Editing a nanobody against a TNase-like protein

The target is a TNase-like domain-containing protein from a candidate division Zixibacteria bacterium.

Target sequence: MEKTFENVALVLDAQTFVADTDYGVIRLDKVMRPEHYNLDDGKLKRKLCKLIEGRKVEVNTIDTDRIGRRIAHVTVDGMSVNEIMRREIIRLYGCDNQKVIDN

Starting nanobody, numbered sequentially along the chain: QVQLVESGGGLVQAGGSLRLSCAASGFTAKNYAIRWYRQAPGKEREWVAAIVNIEARTYYADSVKGRFTISRDNAKNTVYLQMNSLKPEDTAVYYCNVLFEPAPYIVGNYWGQGTQVTVSA

Co-folded model of the target and the binder:
């Protein structure tokens, strides 16, 4: 939809952060934690913080959900944050939550 | 109600130091950040530094990195900006800001009234 460059103001959880421009809540597209994973997302949240906290990121907003969060592809240093987080979920839990688990 | 009160601004010679304080109260949140911004006459407000509540992680604009330190005293609910090696270009009104999550995915954003910092050559 539209590309913006946003300062990351606050990381809320492993998939969600607040942009500084309009203080909107942004959710990483296709980064979901399946219901049967352990709910210890502290490691995943810390990973996201290390990638984007305090930094400017490119946000490509695809959609807006029913509660007003922007659903986006996010890039930092030319690298997809969405893809890095998906790979980290696989590394920690051994499954691709985009395909089988989202059913 | 959210209250942010800045203090500690003043006039200082280049190379000198100042410590700004931000007394922050009236909110409760799992996730919050307290930030410093500044605005010089005729310029847009710019971000200076931030401290995130969990693990007290800190971040700085490139222009102040190595000279400014943001810190928090939880006992006093106060965030400080220690400004060392001040330059005339640091002259601005300095604003304290809090960004917090009062409810899931709802964002609270509040600004203080600002404190003047003037750095003479």
């Amino acid at each position: 939809m539209e590309k913006t460059f946003e300062n990351v103001a606050l990381v809320l959880d492993a998939q969600t952060f607040v942009a500084d421009t309009d203080y909107g809540v942004i959710r990483l597209d296709k980064v979901m934690r399946p219901e049967h994973y352990n709910l210890d997302d502290g490691k995943l949240k810390r990973k996201l913080c290390k990638l984007i906290e305090g930094r400017k990121v490119e946000v490509n907003t695809i959609d807006t959900d029913r509660i007003g969060r922007r659903i986006a592809h996010v890039t930092v240093d030319g690298m997809s944050v969405n893809e890095i987080m998906r790979r980290e979920i696989i590394r920690l839990y051994g499954c691709d939550n985009q395909k089988v688990i989202d059913n | 109600q959210v209250q942010l009160v800045e203090s500690g601004g003043g006039l200082v010679q280049a190379g000198g130091s100042l410590r700004l304080s931000c007394a922050a109260s009236g909110f409760t949140a799992k996730n919050y950040a307290i930030r410093w911004y500044r605005q010089a006459p005729g310029k847009e407000r710019e971000w200076v530094a931030a401290i995130v509540n969990i693990e007290a992680r800190t971040y700085y604009a490139d222009s102040v990195k190595g000279r400014f330190t943001i810190s928090r005293d939880n006992a006093k609910n106060t965030v400080y900006l220690q400004m060392n090696s001040l330059k005339p270009e640091d002259t601005a009104v300095y604003y304290c800001n809090v960004l917090f999550e009062p409810a899931p995915y709802i964002v609270g954003n509040y600004w203080g009234q600002g404190t003047q910092v003037t750095v003479s050559a």

All structures and binding effects described here come from computation, not measurement.

What does Lys30Arg, in the nanobody's CDR1, do to the starting design? Predicted binding is improved, and the variant becomes the reference, the design on which the next round is built. Neither side chain holds a steady target contact. The binder's Tyr105 gains packing against target Asp13, but the contacts offer no direct explanation.

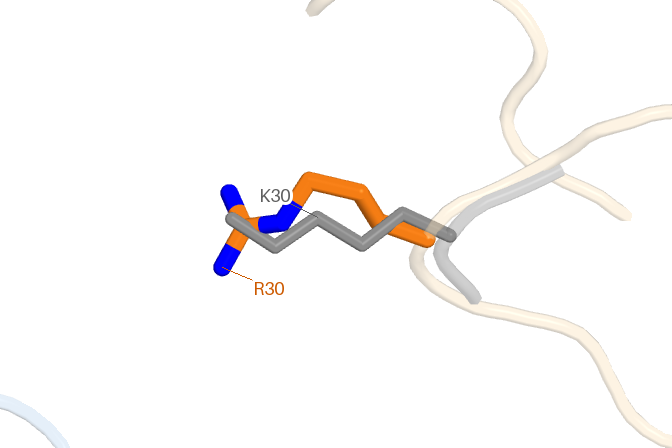
Lys30Arg has no target residue close enough to draw; close-ups show old side chains in gray, new ones in orange and target residues in blue. Here and below, any dashes link polar atoms that lie close in one sampled model; a bond that most other predictions lack is treated as absent in the text.

How does Glu101Met in CDR3 fare? It ranks far lower and is dropped. The glutamate packs against target Leu12, which might seem to suit a hydrophobic methionine, yet the variant cannot be placed reliably on the target. Its failure goes unexplained.

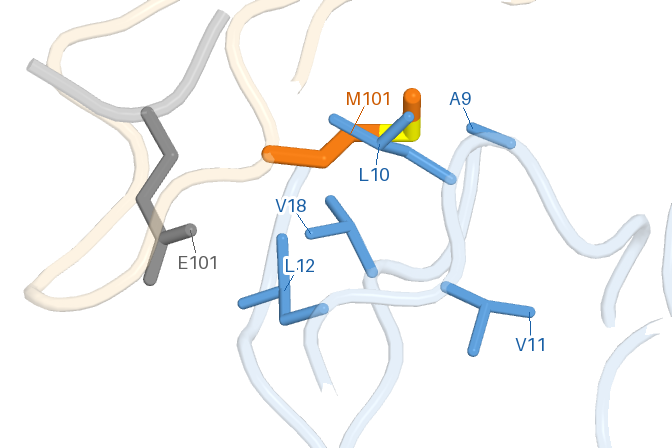
Glu101Met, overlaid on the reference pose, near target Leu10, Leu12 and Val18.

What about Leu99Arg, also in CDR3? This edit is computed to be strongly unfavorable and is discarded. The leucine rests on target Ala9, Val18 and Tyr23, whereas the arginine variant has no dependable binding geometry. Burying a long, charged side chain on this nonpolar patch is probably costly.

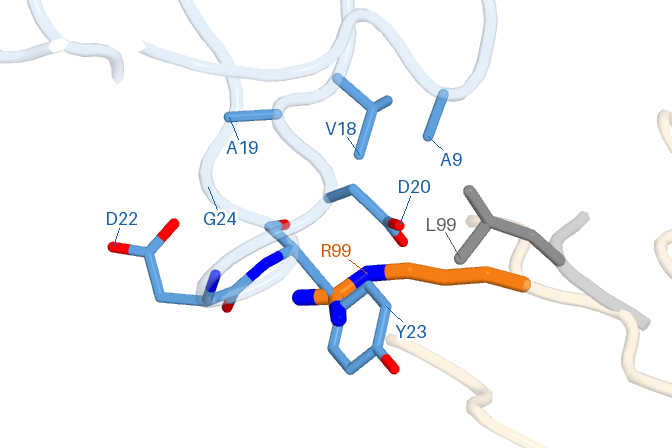
Leu99Arg, overlaid on the reference pose, near target Ala9, Val18 and Tyr23.

What follows from Val107Tyr in the same loop? Predicted binding is sharply reduced, so valine stays. It sits against target Val18, and with tyrosine the modelled complex becomes uncertain. A likely reading is that the space fits a compact hydrophobic group but not an aromatic ring.

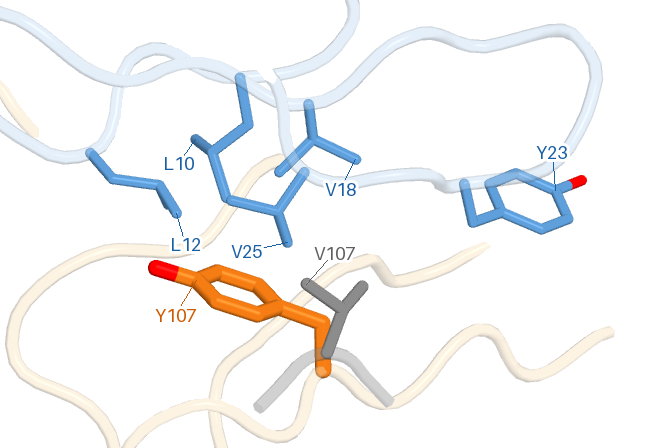
Val107Tyr, overlaid on the reference pose, near target Leu12, Val18 and Tyr23.

How does Arg35Ser/Glu101Pro, spanning CDR1 and CDR3, compare? The pair ranks far lower and is set aside. In the reference, Arg35 forms a salt bridge with target Asp20 and Glu101 lies against target Leu12; the variant finds no convincing pose. Serine removes a charge and proline constrains the backbone, but this round cannot separate their effects.

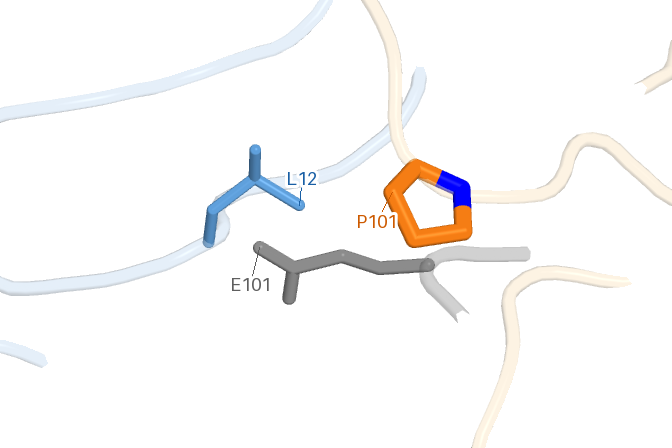
Glu101Pro, overlaid on the reference pose, beside target Leu12.

What is the effect of Asn109Ser in CDR3? Predicted binding is essentially unchanged, and the reference stands. Serine keeps asparagine's packing on target Tyr23 and adds a hydrogen bond to it, as does the binder's Arg35. Extra hydrogen bonds need not pay, perhaps because they only replace bonds to water.

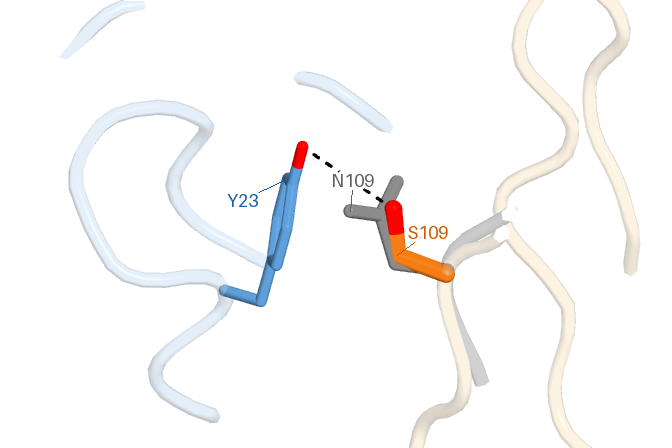
Asn109Ser beside target Tyr23.

Where does Glu55Val, in CDR2, rank? It falls far below the reference and is not kept. The glutamate pairs with Arg46 on a target helix, and the valine variant has no trustworthy pose. Putting a nonpolar group in place of an acid plausibly suits this basic surface poorly.

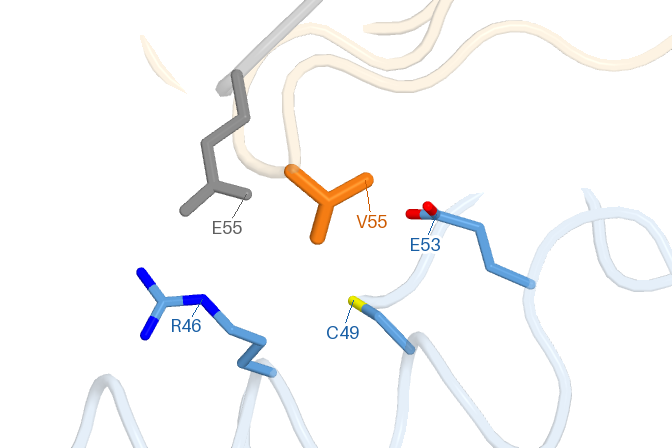
Glu55Val, overlaid on the reference pose, near target Arg46, Cys49 and Glu53.

What happens with Asn31Tyr in CDR1? The edit is computed to be highly unfavorable, so asparagine remains. It packs on target Leu10 and Leu12 and hydrogen-bonds to the target's Leu12 backbone and Lys45. With tyrosine no reliable complex emerges, probably because the ring cannot reproduce that close polar fit.

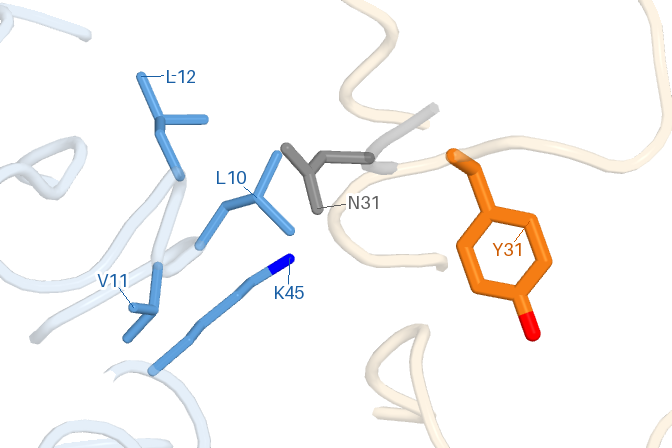
Asn31Tyr, overlaid on the reference pose, near target Leu10, Leu12 and Lys45.

What does Asn53Asp in CDR2 bring? Predicted binding is improved, and this variant, still carrying Arg30, becomes the reference. Asparagine has no steady partner, while the similarly shaped aspartate forms a salt bridge with target Lys45. That pairing seems to outweigh two drawbacks: the binder's Arg57 now lies near the like-charged Lys45, and its Glu55 loses the bridge to target Arg46. That bridge alone may therefore not explain why valine fares so poorly at position 55.

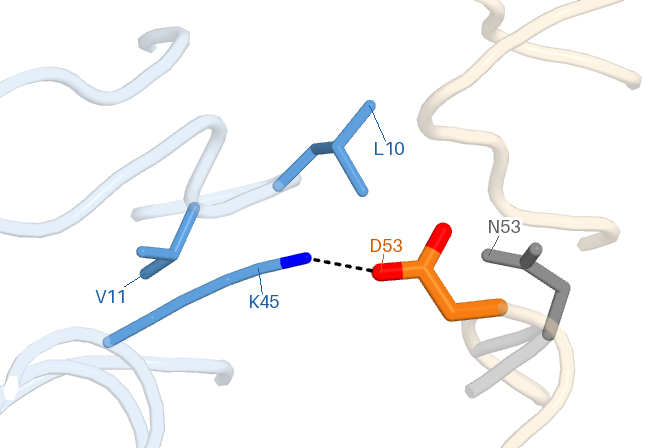
Asn53Asp near target Leu10, Val11 and Lys45.

How does Thr58Lys, also in CDR2, perform? It ranks about level with the reference and is not adopted. Neither residue has a lasting contact with the target, so the added charge apparently has nothing to act on.

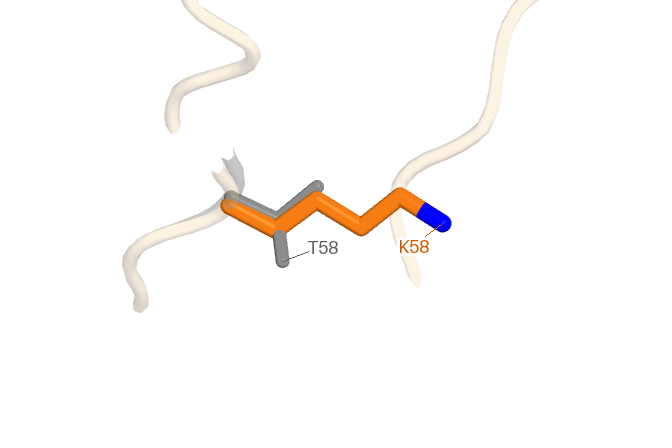
Thr58Lys, with no target residue close enough to draw.

What comes of Tyr105Gly in CDR3? Predicted binding is reduced, and tyrosine is retained. It packs against target Leu12, Thr16, Val25, Ile67 and Arg69 and hydrogen-bonds to target Asp13. Glycine only grazes target Val25, so the loss probably reflects the vacated surface and the missing hydrogen bond.

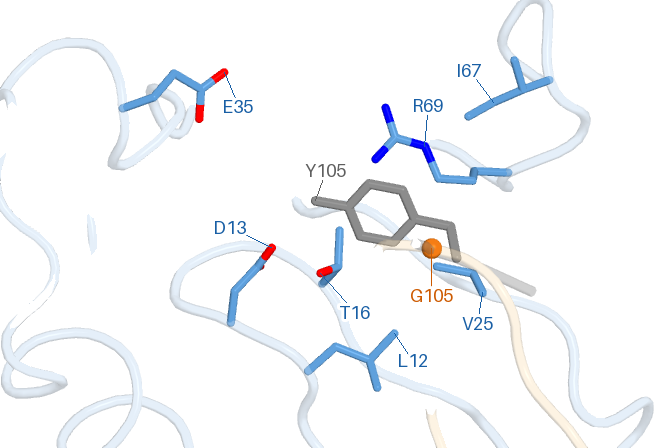
Tyr105Gly among target Leu12, Asp13, Thr16, Val25, Ile67 and Arg69.

What does Val52Ile do in CDR2? The edit is computed to be roughly neutral, leaving the reference in place. Both side chains lean on target Glu53. The binder's Arg57 gains packing there and is no longer close to target Lys45, but these adjustments bring no clear benefit.

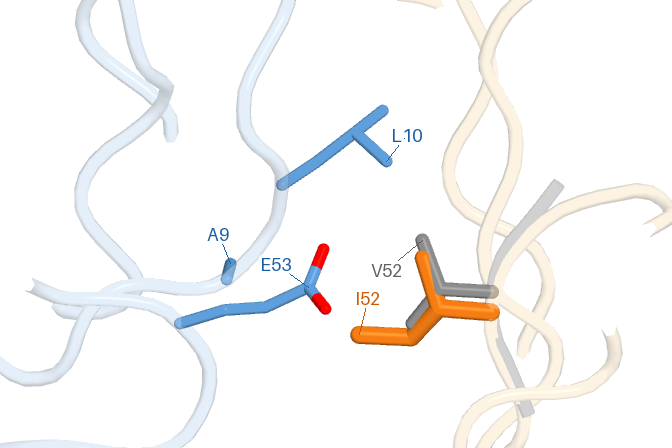
Val52Ile near target Ala9, Leu10 and Glu53.

How does Glu101Ile in CDR3 turn out? It ranks much lower and is rejected. Isoleucine still packs on target Leu12, and the binder's Val107 gains contact with target Tyr23. However, the binder's Asn31 loses its packing on target Leu10 and its hydrogen bond to the Leu12 backbone, while Tyr105 loses its bond to target Asp13. Glutamate may help hold these neighbors in position.

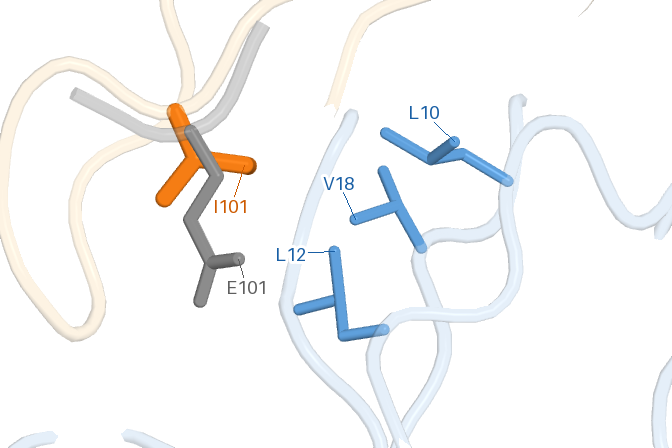
Glu101Ile near target Leu10, Leu12 and Val18.

What is the result of Arg35Leu in CDR1? Predicted binding is greatly reduced, so arginine stays. Leucine cannot form the salt bridge to target Asp20, and the variant has no well-defined pose. As a single edit, it points to that charge pair as an anchor.

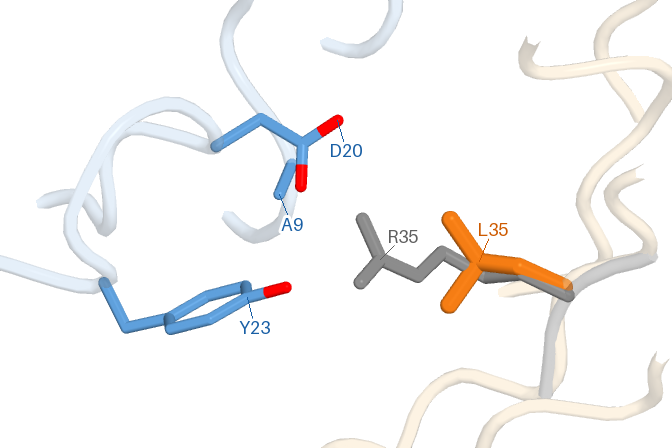
Arg35Leu, overlaid on the reference pose, near target Ala9, Asp20 and Tyr23.

How does Glu101Met fare now that the reference carries Asp53? Again it ranks far lower and is dropped. This time methionine can be seen packing on target Leu12, but the binder's Asn31 loses target Leu10, and Tyr105 loses both its hydrogen bond to target Asp13 and its packing on Thr16. As with isoleucine, keeping the local contact seems insufficient when the surrounding ones loosen.

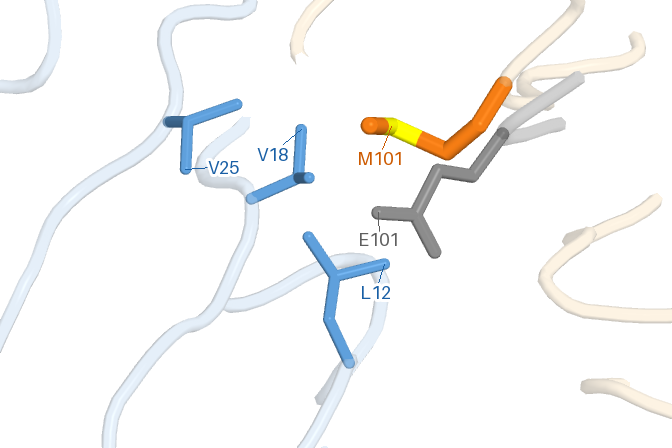
Glu101Met near target Leu12, Val18 and Val25.

What about Arg30Leu in CDR1? This is computed to be very unfavorable and is not carried forward. Arginine only brushes target Asp13, yet with leucine the binder's placement becomes uncertain. So slight a contact explains little, though a positive charge may be useful near this acidic residue.

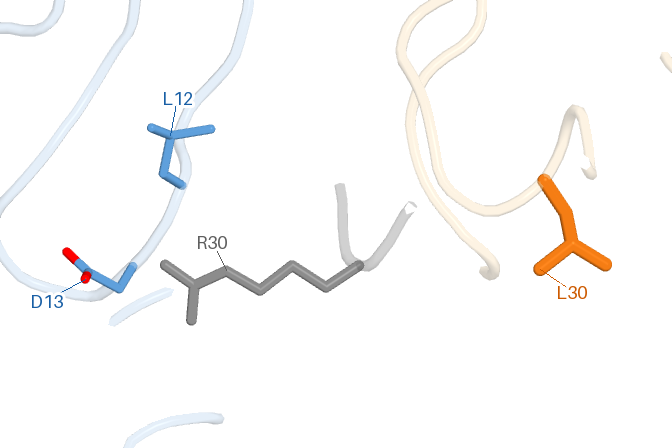
Arg30Leu, overlaid on the reference pose, near target Leu12 and Asp13.

Where does Arg35Leu/Tyr105Gln, in CDR1 and CDR3, land? It ranks far below the reference, which is retained. The edits remove the salt bridge to target Asp20 and the ring that covers target Leu12 and Val25, and no credible pose results. Arg35Leu alone already has this effect, so glutamine's share is unknown.

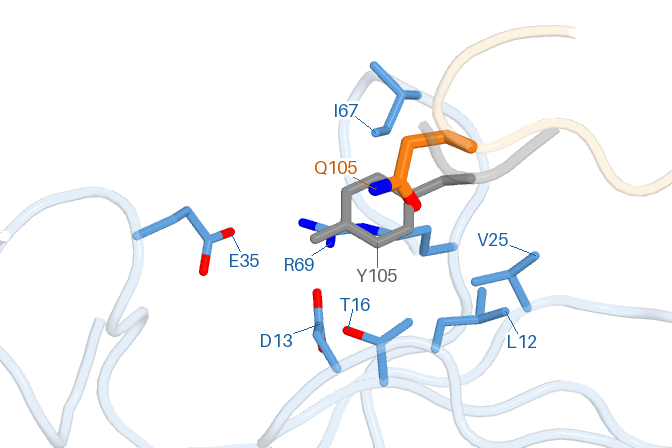
Tyr105Gln, overlaid on the reference pose, among target Leu12, Asp13, Thr16, Val25, Ile67 and Arg69.

What does Arg30Lys/Gly108Glu, in CDR1 and CDR3, do? Predicted binding is improved, and both edits enter the reference. The restored lysine lightly touches target Asp40 instead of Asp13, and position 108 has no steady target contact before or after. Packing on target Leu10 passes from the binder's Asn31 to its Leu99. These small shifts do not clearly explain the gain, and neither edit can be credited alone.

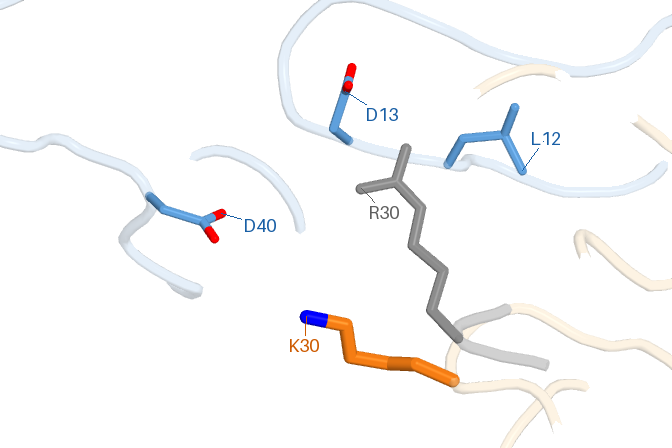
Arg30Lys near target Leu12, Asp13 and Asp40.

This last reference is the best design overall and ranks far higher than the start. It differs from the start only by Asn53Asp/Gly108Glu, and its confidently predicted interface again includes the bridge from the binder's Glu55 to target Arg46.

Final nanobody: QVQLVESGGGLVQAGGSLRLSCAASGFTAKNYAIRWYRQAPGKEREWVAAIVDIEARTYYADSVKGRFTISRDNAKNTVYLQMNSLKPEDTAVYYCNVLFEPAPYIVENYWGQGTQVTVSA

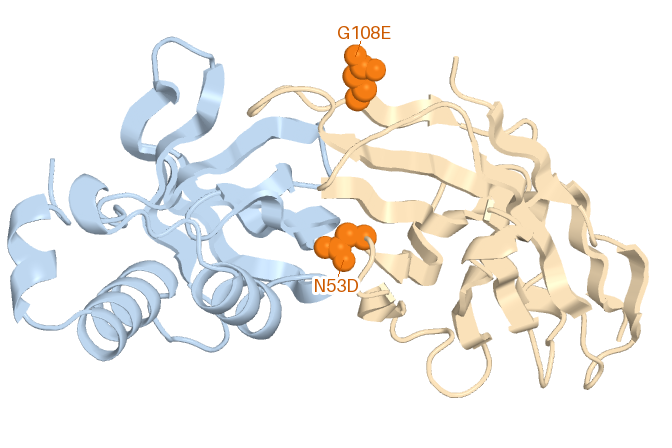
The final complex, with the target in pale blue, the binder in pale orange and side chains that differ from the start as orange spheres.

For this target, the predictions favor a binder that combines well-placed charges with closely fitted packing. Binder Arg35 meets target Asp20, supported by a hydrogen bond from framework Tyr37. Acids at binder positions 53 and 55 face target Lys45 and Arg46, while the unedited Arg57 and Tyr59 engage target Glu53. On the target's strands, the preferred binder residues are a small polar Asn31 at the Leu12 backbone, a hydrophobic Leu99 over Ala9, Leu10 and Tyr23, a compact Val107 against Val18, and an aromatic Tyr105 that both packs and hydrogen-bonds to Asp13.

The predictions also favor keeping glutamate at binder position 101, despite its nonpolar partner, and lysine or arginine at 30. Positions 52, 58 and 109 tolerate the edits tried. The changes to avoid are nonpolar replacements at 30, 35, 55 or 101, bulky rings at 31 or 107, a positive charge at 99, and removal of the side chain at 105.